# Nanobody design against a bacterial DUF2007 protein

The target is a bacterial DUF2007 domain-containing protein, possibly one domain of a longer chain. The binder is a 126-residue nanobody (VHH).

Target sequence: MRKGSRERWVLLYSAADAMEGNIVLNLLREAGVHAMPRPQGHIYVQWTSPVDILVPQEEMERAQQVLNEAKEAAEPKEGDNGHYGE

Starting nanobody: QVQLVESGGGPVEAGGSLRLSCAASGRTSDIANMAWFRQAPGKEREFLSVLFWKFGLASIADSVKGRFTMSRDPAKITVYLQMNGLKPEDTAVYYCAATANYYLPSFSSAADYDDWGQGTQVTVSS

Modelled complex:
Amino acid sequence: MRKGSRERWVLLYSAADAMEGNIVLNLLREAGVHAMPRPQGHIYVQWTSPVDILVPQEEMERAQQVLNEAKEAAEPKEGDNGHYGE
Amino acid sequence: QVQLVESGGGPVEAGGSLRLSCAASGRTSDIANMAWFRQAPGKEREFLSVLFWKFGLASIADSVKGRFTMSRDPAKITVYLQMNGLKPEDTAVYYCAATANYYLPSFSSAADYDDWGQGTQVTVSS
């Protein structure tokens, strides 16, 4: 059934909390990257601790590119910086 | 409530560029995400991009990646959509949308956004 069809899952990103983790998961899944969360630490502290985001090893480069693009897309650049026209 | 006003649309020749802007006013401290969508005649509303303000992250739809980029003015709640290499199929009404909800199950669904602008028309001539 689900055995033997899944490749190795590797750590892509450690989100600071569940809110950040959910955003990163959604970014990856919308880009077609398989991703799953792994809460860190013991069960008694899971909701207040970082959440690991895991991806299949063969998707790691694509996943990293998705995160890099998301960070770059959020920052102003090029001719729209405030320096032009001073 | 949040009011959103888009601007910068208009006619443009194929291969040209436009920059759309969306200025937010009202209860802007409640904004979690801001997004761009478009709707071509006879088609469903299509997700283009989203900015996650608190985390400094954004996402661009694959259909326009490489041609469209999103940015923001750090001094105010304003987002931009820079559109390059425009094609006639980019002709649509472009909408800005916002939500106060950080826990959206999907950021690409129009149904998850609470506030919408009036839209700005982009018309790309061949």

The site is mostly helical, spanning target residues between Ala18 and Glu30 and between Ala70 and Ala74, with Asp17 and Glu75 in adjoining loops. Numbering runs sequentially along each chain, without an antibody scheme.

All structures and binding outcomes here are computer predictions, not measurements. Each design mutates the incumbent, the best nanobody so far. The first incumbent is the starting sequence, which has no reliably modelled placement on the target.

## 1. Tyr102Arg

Tyr102, in CDR3, has no assignable contacts at the start. The interaction made by the Tyr102Arg variant is predicted to keep about the incumbent's strength. Arg102 lies against target Met19, but this brings no clear advantage, and tyrosine stays.

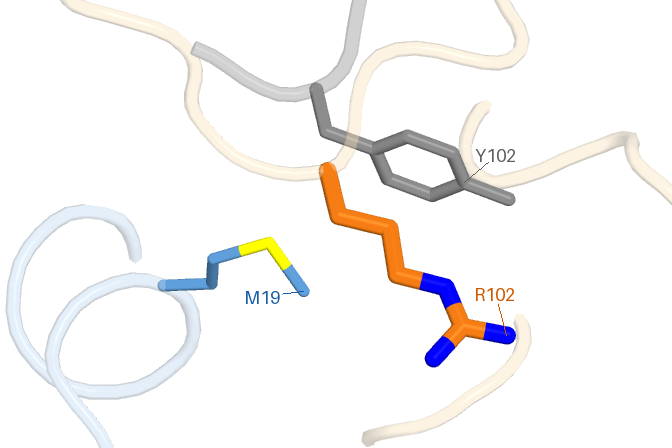
Tyr102Arg beside target Met19, with the old side chain gray, the new one orange and target residues blue, as in all close-ups. Only one of the repeated predictions is pictured each time, with dashes for its possible hydrogen bonds; the description keeps to bonds found in a majority of the models.

## 2. Phe107Val

Phe107, also in CDR3, likewise has no known partners yet. With Phe107Val, predicted binding diminishes. This variant also lacks a dependable pose, so contacts cannot explain the drop, though valine offers less nonpolar surface. Phenylalanine is retained.

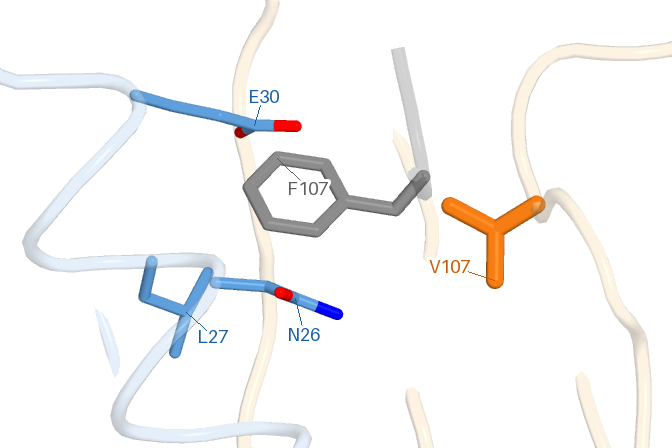
Phe107Val with target Asn26, Leu27 and Glu30.

## 3. Phe55Tyr

This mutation adds a hydroxyl to a CDR2 ring whose contacts are still undefined. The predicted consequence of Phe55Tyr is that binding improves. The nanobody now takes a definite position, with Tyr55 hydrogen-bonded to target Asp17 and resting on Met19, Glu20 and Ile23. Tyrosine probably suits this mixed patch because its ring covers nonpolar surface while its hydroxyl donates to the carboxylate. This design becomes the incumbent.

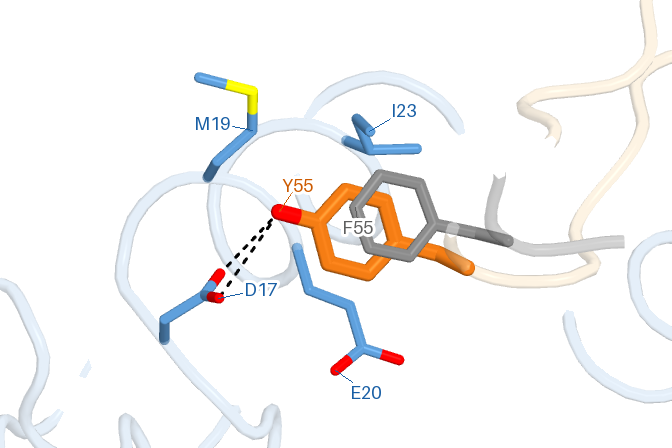
Phe55Tyr with target Asp17, Met19, Glu20 and Ile23.

## 4. Tyr55Glu and Leu57His

Both mutations fall in CDR2, where Tyr55 bonds to target Asp17 and covers Met19, Glu20 and Ile23, and Leu57 meets target Leu27, Ala70 and Lys71. Due to the pair, the modelled interaction is severely undermined, and no reliable pose remains. Glutamate would bring negative charge near two target acids, and histidine would put polar atoms on a largely nonpolar patch. Their effects cannot be separated, and neither is kept.

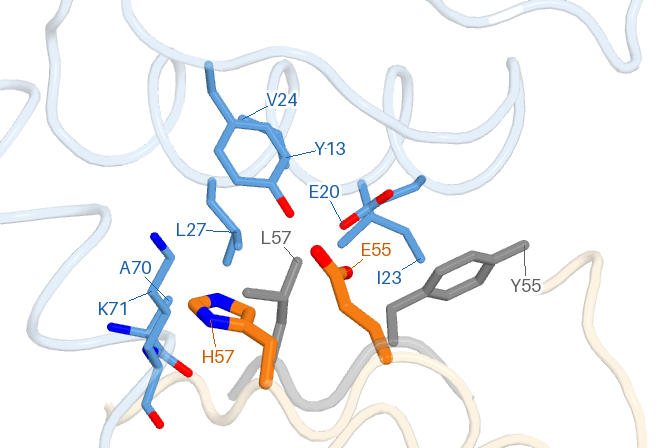
Tyr55Glu and Leu57His overlaid on the earlier pose, with target residues including Glu20, Ile23, Leu27 and Lys71.

## 5. Ser108Arg

Ser108, in CDR3, makes no consistent contact with the target. The Ser108Arg variant is predicted to gain strength over the incumbent. Arg108 lies against target Glu30 and forms a salt bridge with it, suggesting that the long, positive side chain reaches a partner serine cannot. The gain comes although framework Arg72 loses its hydrogen bond to the backbone of target Ala74. Arg108 is carried forward.

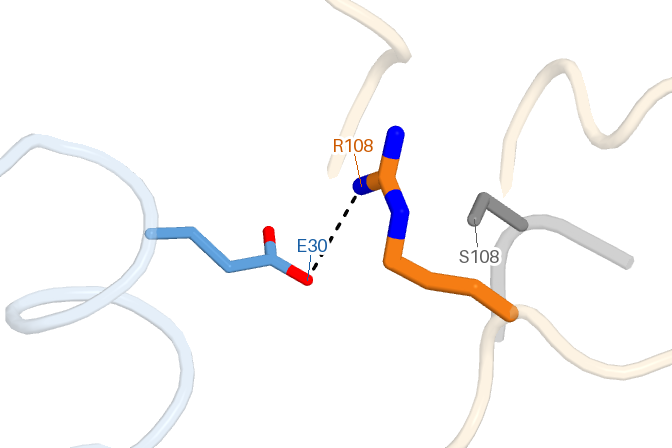
Ser108Arg with target Glu30.

## 6. Gly56Lys

Gly56, in CDR2, only grazes target Ala70, Lys71 and Ala74. In the Gly56Lys mutant, computed binding is enhanced. Lys56 brushes the same residues and also target Glu75. Attraction to this acidic neighbour may help, but no salt bridge appears, and such light contacts leave the cause uncertain. Lys56 joins the incumbent.

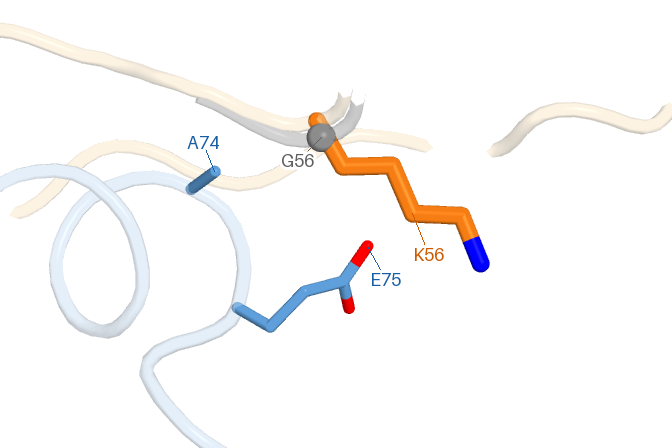
Gly56Lys with target Ala74 and Glu75.

## 7. Leu57Glu

Binder Leu57 sits against target Leu27, Ala70 and Lys71. When it becomes glutamate, predicted binding worsens sharply, and the nanobody has no settled placement. Despite the nearby target lysine, this spot seems to need a hydrophobic side chain, probably because burying a carboxylate against leucine and alanine is costly. Leucine stays.

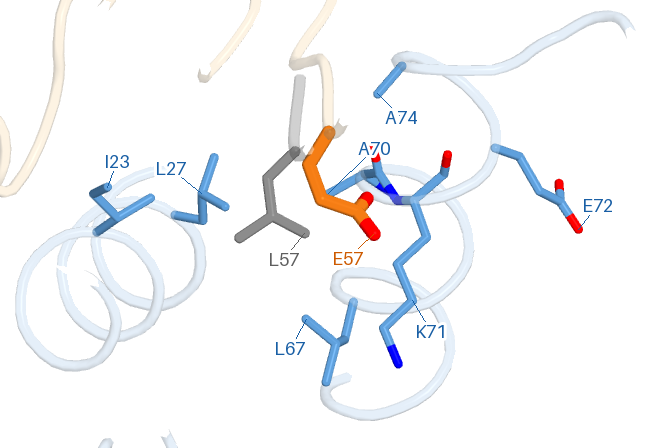
Leu57Glu overlaid on the earlier pose, with target residues including Leu27, Ala70 and Lys71.

## 8. Tyr55Met

Binder Tyr55 hydrogen-bonds to target Asp17 and packs against Asp17, Met19, Glu20 and Ile23. Due to Tyr55Met, the predicted interaction is greatly weakened. Met55 retains only target Glu20 and Ile23, and the backbone of binder Leu104 loses a hydrogen bond to target Asn26. A flexible nonpolar chain apparently cannot replace the ring and its hydroxyl, so the mutation is dropped.

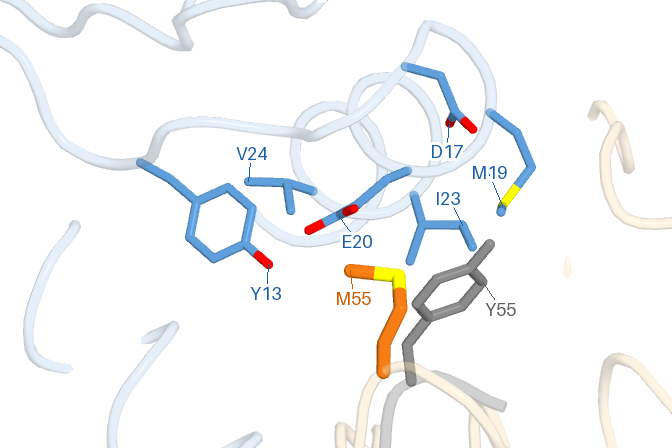
Tyr55Met with target residues including Asp17, Met19, Glu20 and Ile23.

## 9. Ser59Lys

Ser59, in CDR2, makes glancing contact with target Leu27. The Ser59Lys variant is expected to bind about as strongly as the incumbent. Lys59 also just skims Leu27 and forms no salt bridge, so its added charge seems to find little use. Serine is retained.

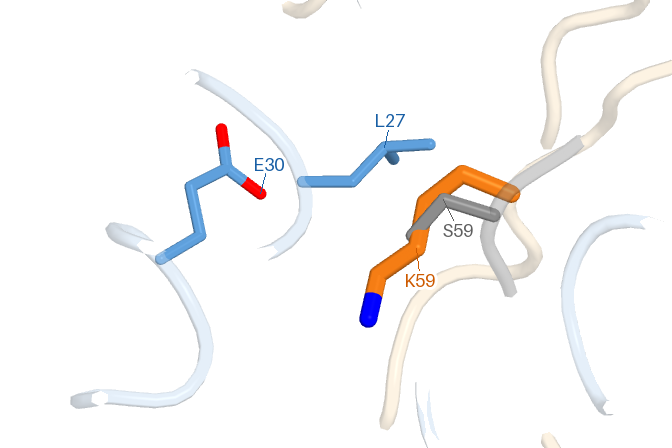
Ser59Lys with target Leu27 and Glu30.

## 10. Tyr55Asp

Binder Tyr55 still spans target Asp17, Met19, Glu20 and Ile23, with its hydrogen bond to Asp17. In the Tyr55Asp mutant, modelled binding is greatly diminished. Asp55 touches only target Ile23. It is probably too short to cover the patch, and its charge may be repelled by Asp17 and Glu20. The incumbent is unchanged.

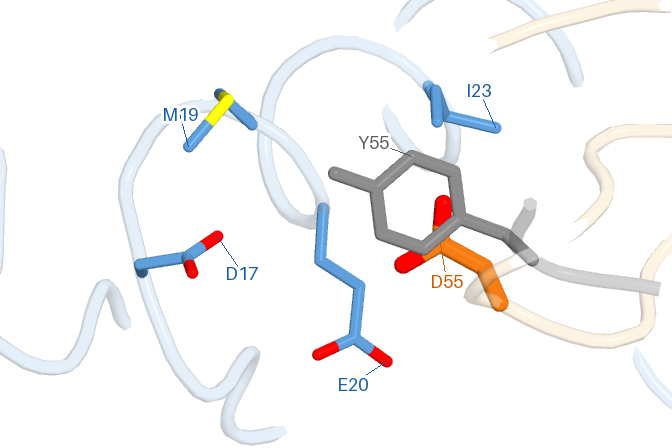
Tyr55Asp with target Asp17, Met19, Glu20 and Ile23.

## 11. Phe52Leu and Ser59Asp

In CDR2, Phe52 rests on target Ile23 and Leu27, while Ser59 grazes Leu27. With both mutations, predicted binding worsens markedly, and no trustworthy pose is found. Leucine may cover the hydrophobic pair less well, or aspartate may be unwelcome on a face carrying several acids. This design cannot distinguish the two, and both are discarded.

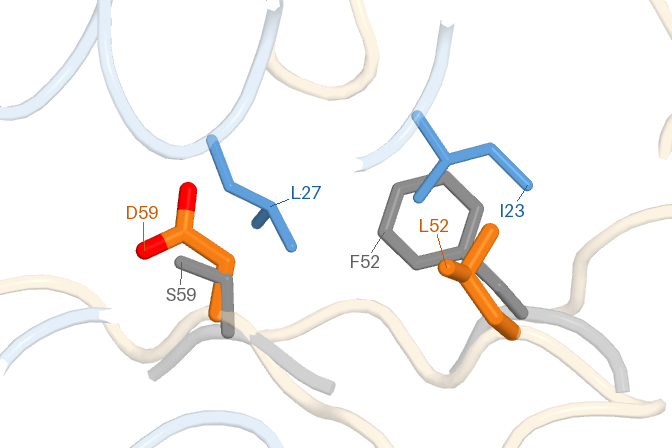
Phe52Leu and Ser59Asp overlaid on the earlier pose, with target Ile23 and Leu27.

## 12. Phe52Ile

Here binder Phe52, which contacts target Ile23 and Leu27, is mutated alone. Due to Phe52Ile, the computed interaction is badly undermined. Ile52 reaches only Ile23, the pose shifts, and binder Tyr55 stops packing against target Asp17.

Binder Arg72 regains its bond to the target Ala74 backbone, and both it and binder Pro74 meet target Pro76, but these additions do not compensate. Hydrophobicity alone seems insufficient at position 52, where the broad ring may help seat CDR2. Phenylalanine stays.

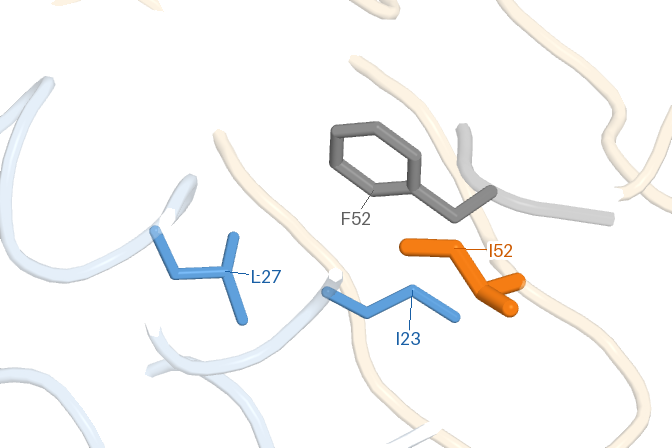
Phe52Ile with target Ile23 and Leu27.

## 13. Ser29Phe and Ala32Leu

Neither of these CDR1 residues has a lasting contact with the target. The doubly mutated variant is predicted to gain strength over the incumbent, although Phe29 and Leu32 make no steady target contact either. Binder Arg72 recovers its hydrogen bond to the target Ala74 backbone, while binder Leu104 loses its backbone bond to target Asn26.

The larger side chains might steady the binding loops, but the contacts do not explain the gain, and neither mutation can be credited alone. Both are carried forward.

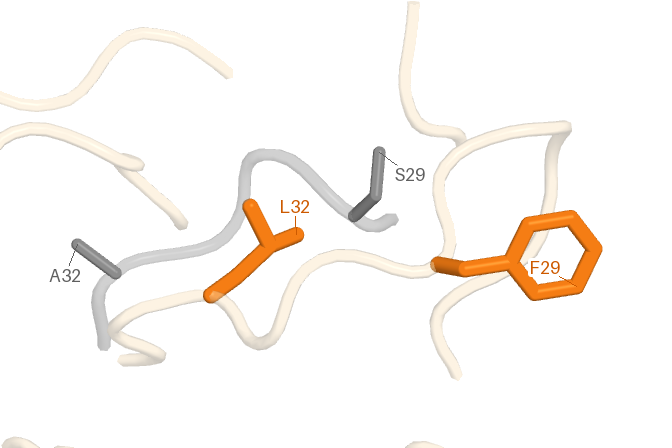
Ser29Phe and Ala32Leu, with no target residue near enough to draw.

## 14. Tyr55Ser

Binder Tyr55 continues to bond to target Asp17 and cover Asp17, Met19, Glu20 and Ile23. For the Tyr55Ser mutant, predicted binding is much diminished. Ser55 contacts only target Glu20. Binder Leu32 picks up target Met19, but binder Tyr102 loses Ile23, Tyr103 loses Met19, and Arg72 loses its bond to Ala74. A hydroxyl apparently needs the ring to carry it to Asp17 and support the surrounding interface. Tyrosine is kept.

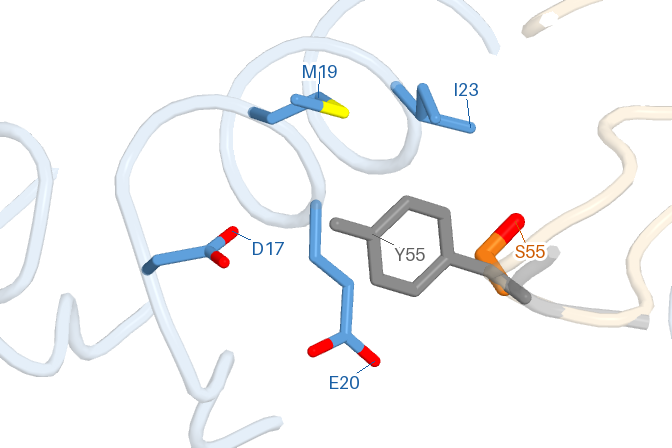
Tyr55Ser with target Asp17, Met19, Glu20 and Ile23.

## 15. Tyr102Leu

Binder Tyr102 now lies on target Met19 and Ile23, and its backbone hydrogen-bonds to target Asn22. With Tyr102Leu, modelled binding worsens. Leu102 keeps only Met19, and binder Leu57 loses contact with target Leu27. Leucine may lack the reach needed here. The longer arginine is tolerated in design 1, though in a background with no settled pose. Tyr102 remains.

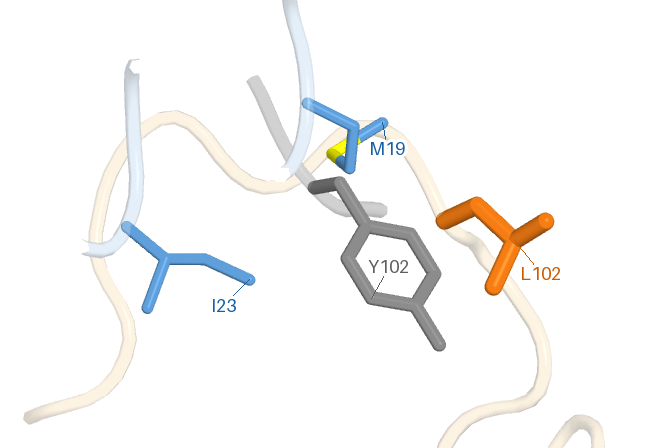
Tyr102Leu with target Met19 and Ile23.

## 16. Tyr103Phe

Tyr103, in CDR3, packs against target Ala18 and Met19. After Tyr103Phe, the predicted interaction is essentially undisturbed. Phe103 keeps both contacts and adds target Asn22 and Trp47 without clear benefit. The hydroxyl seems dispensable here, unlike at binder position 55. The incumbent stands.

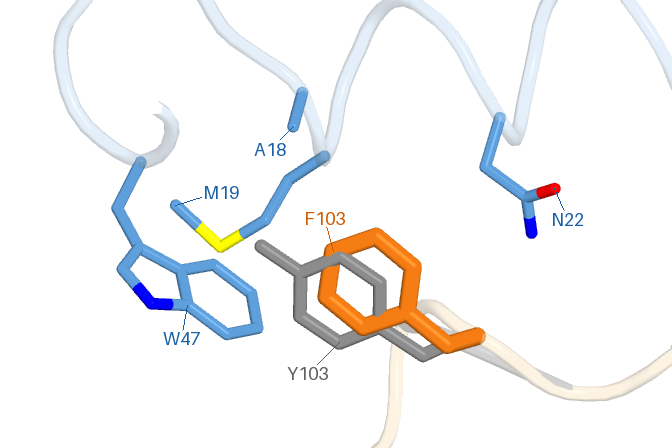
Tyr103Phe with target Ala18, Met19, Asn22 and Trp47.

## What the predictions favor

The best design is design 13, carrying Ser29Phe, Ala32Leu, Phe55Tyr, Gly56Lys and Ser108Arg. It has a confidently modelled interface and is predicted to bind far better than the start.

Final nanobody: QVQLVESGGGPVEAGGSLRLSCAASGRTFDILNMAWFRQAPGKEREFLSVLFWKYKLASIADSVKGRFTMSRDPAKITVYLQMNGLKPEDTAVYYCAATANYYLPSFRSAADYDDWGQGTQVTVSS

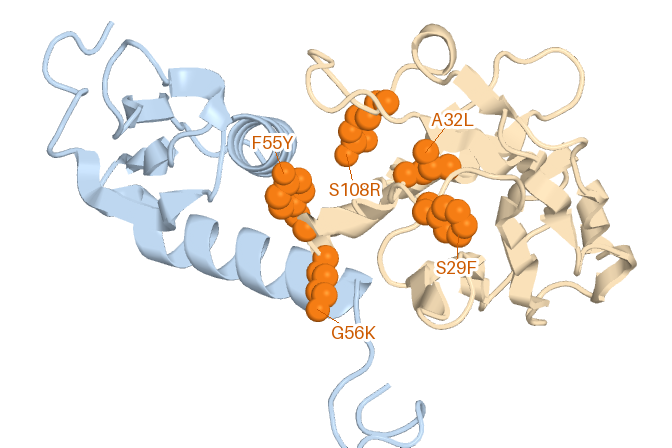
The final complex, with the target pale blue, the nanobody pale orange and side chains that differ from the start as orange spheres.

The predictions favor a hydrophobic core built from CDR2 and CDR3. In CDR2, position 55 calls for tyrosine, bonding to target Asp17 while covering Met19, Glu20 and Ile23. Position 52 favors phenylalanine against target Ile23, and position 57 leucine against target Leu27, Ala70 and Lys71. Binder Leu51, Ala58 and Arg72 add contacts around target Ala70 to Ala74, though none is tested by mutation.

In CDR3, the favored residues are aromatic: Tyr102 on target Met19 and Ile23, tyrosine or phenylalanine at 103 on target Ala18 and Met19, and Phe107 on target Ile23 and Asn26. The backbones of binder residues 102 and 104 hydrogen-bond to target Asn22.

Positive charge is favored at binder 108, opposite target Glu30, and lysine helps at 56, near target Glu75, but makes little difference at 59. The bulkier CDR1 pair helps for reasons that remain unclear. The predictions argue against acidic residues at binder positions 55 and 57, and against trading the rings at 52, 55, 102 or 107 for smaller side chains.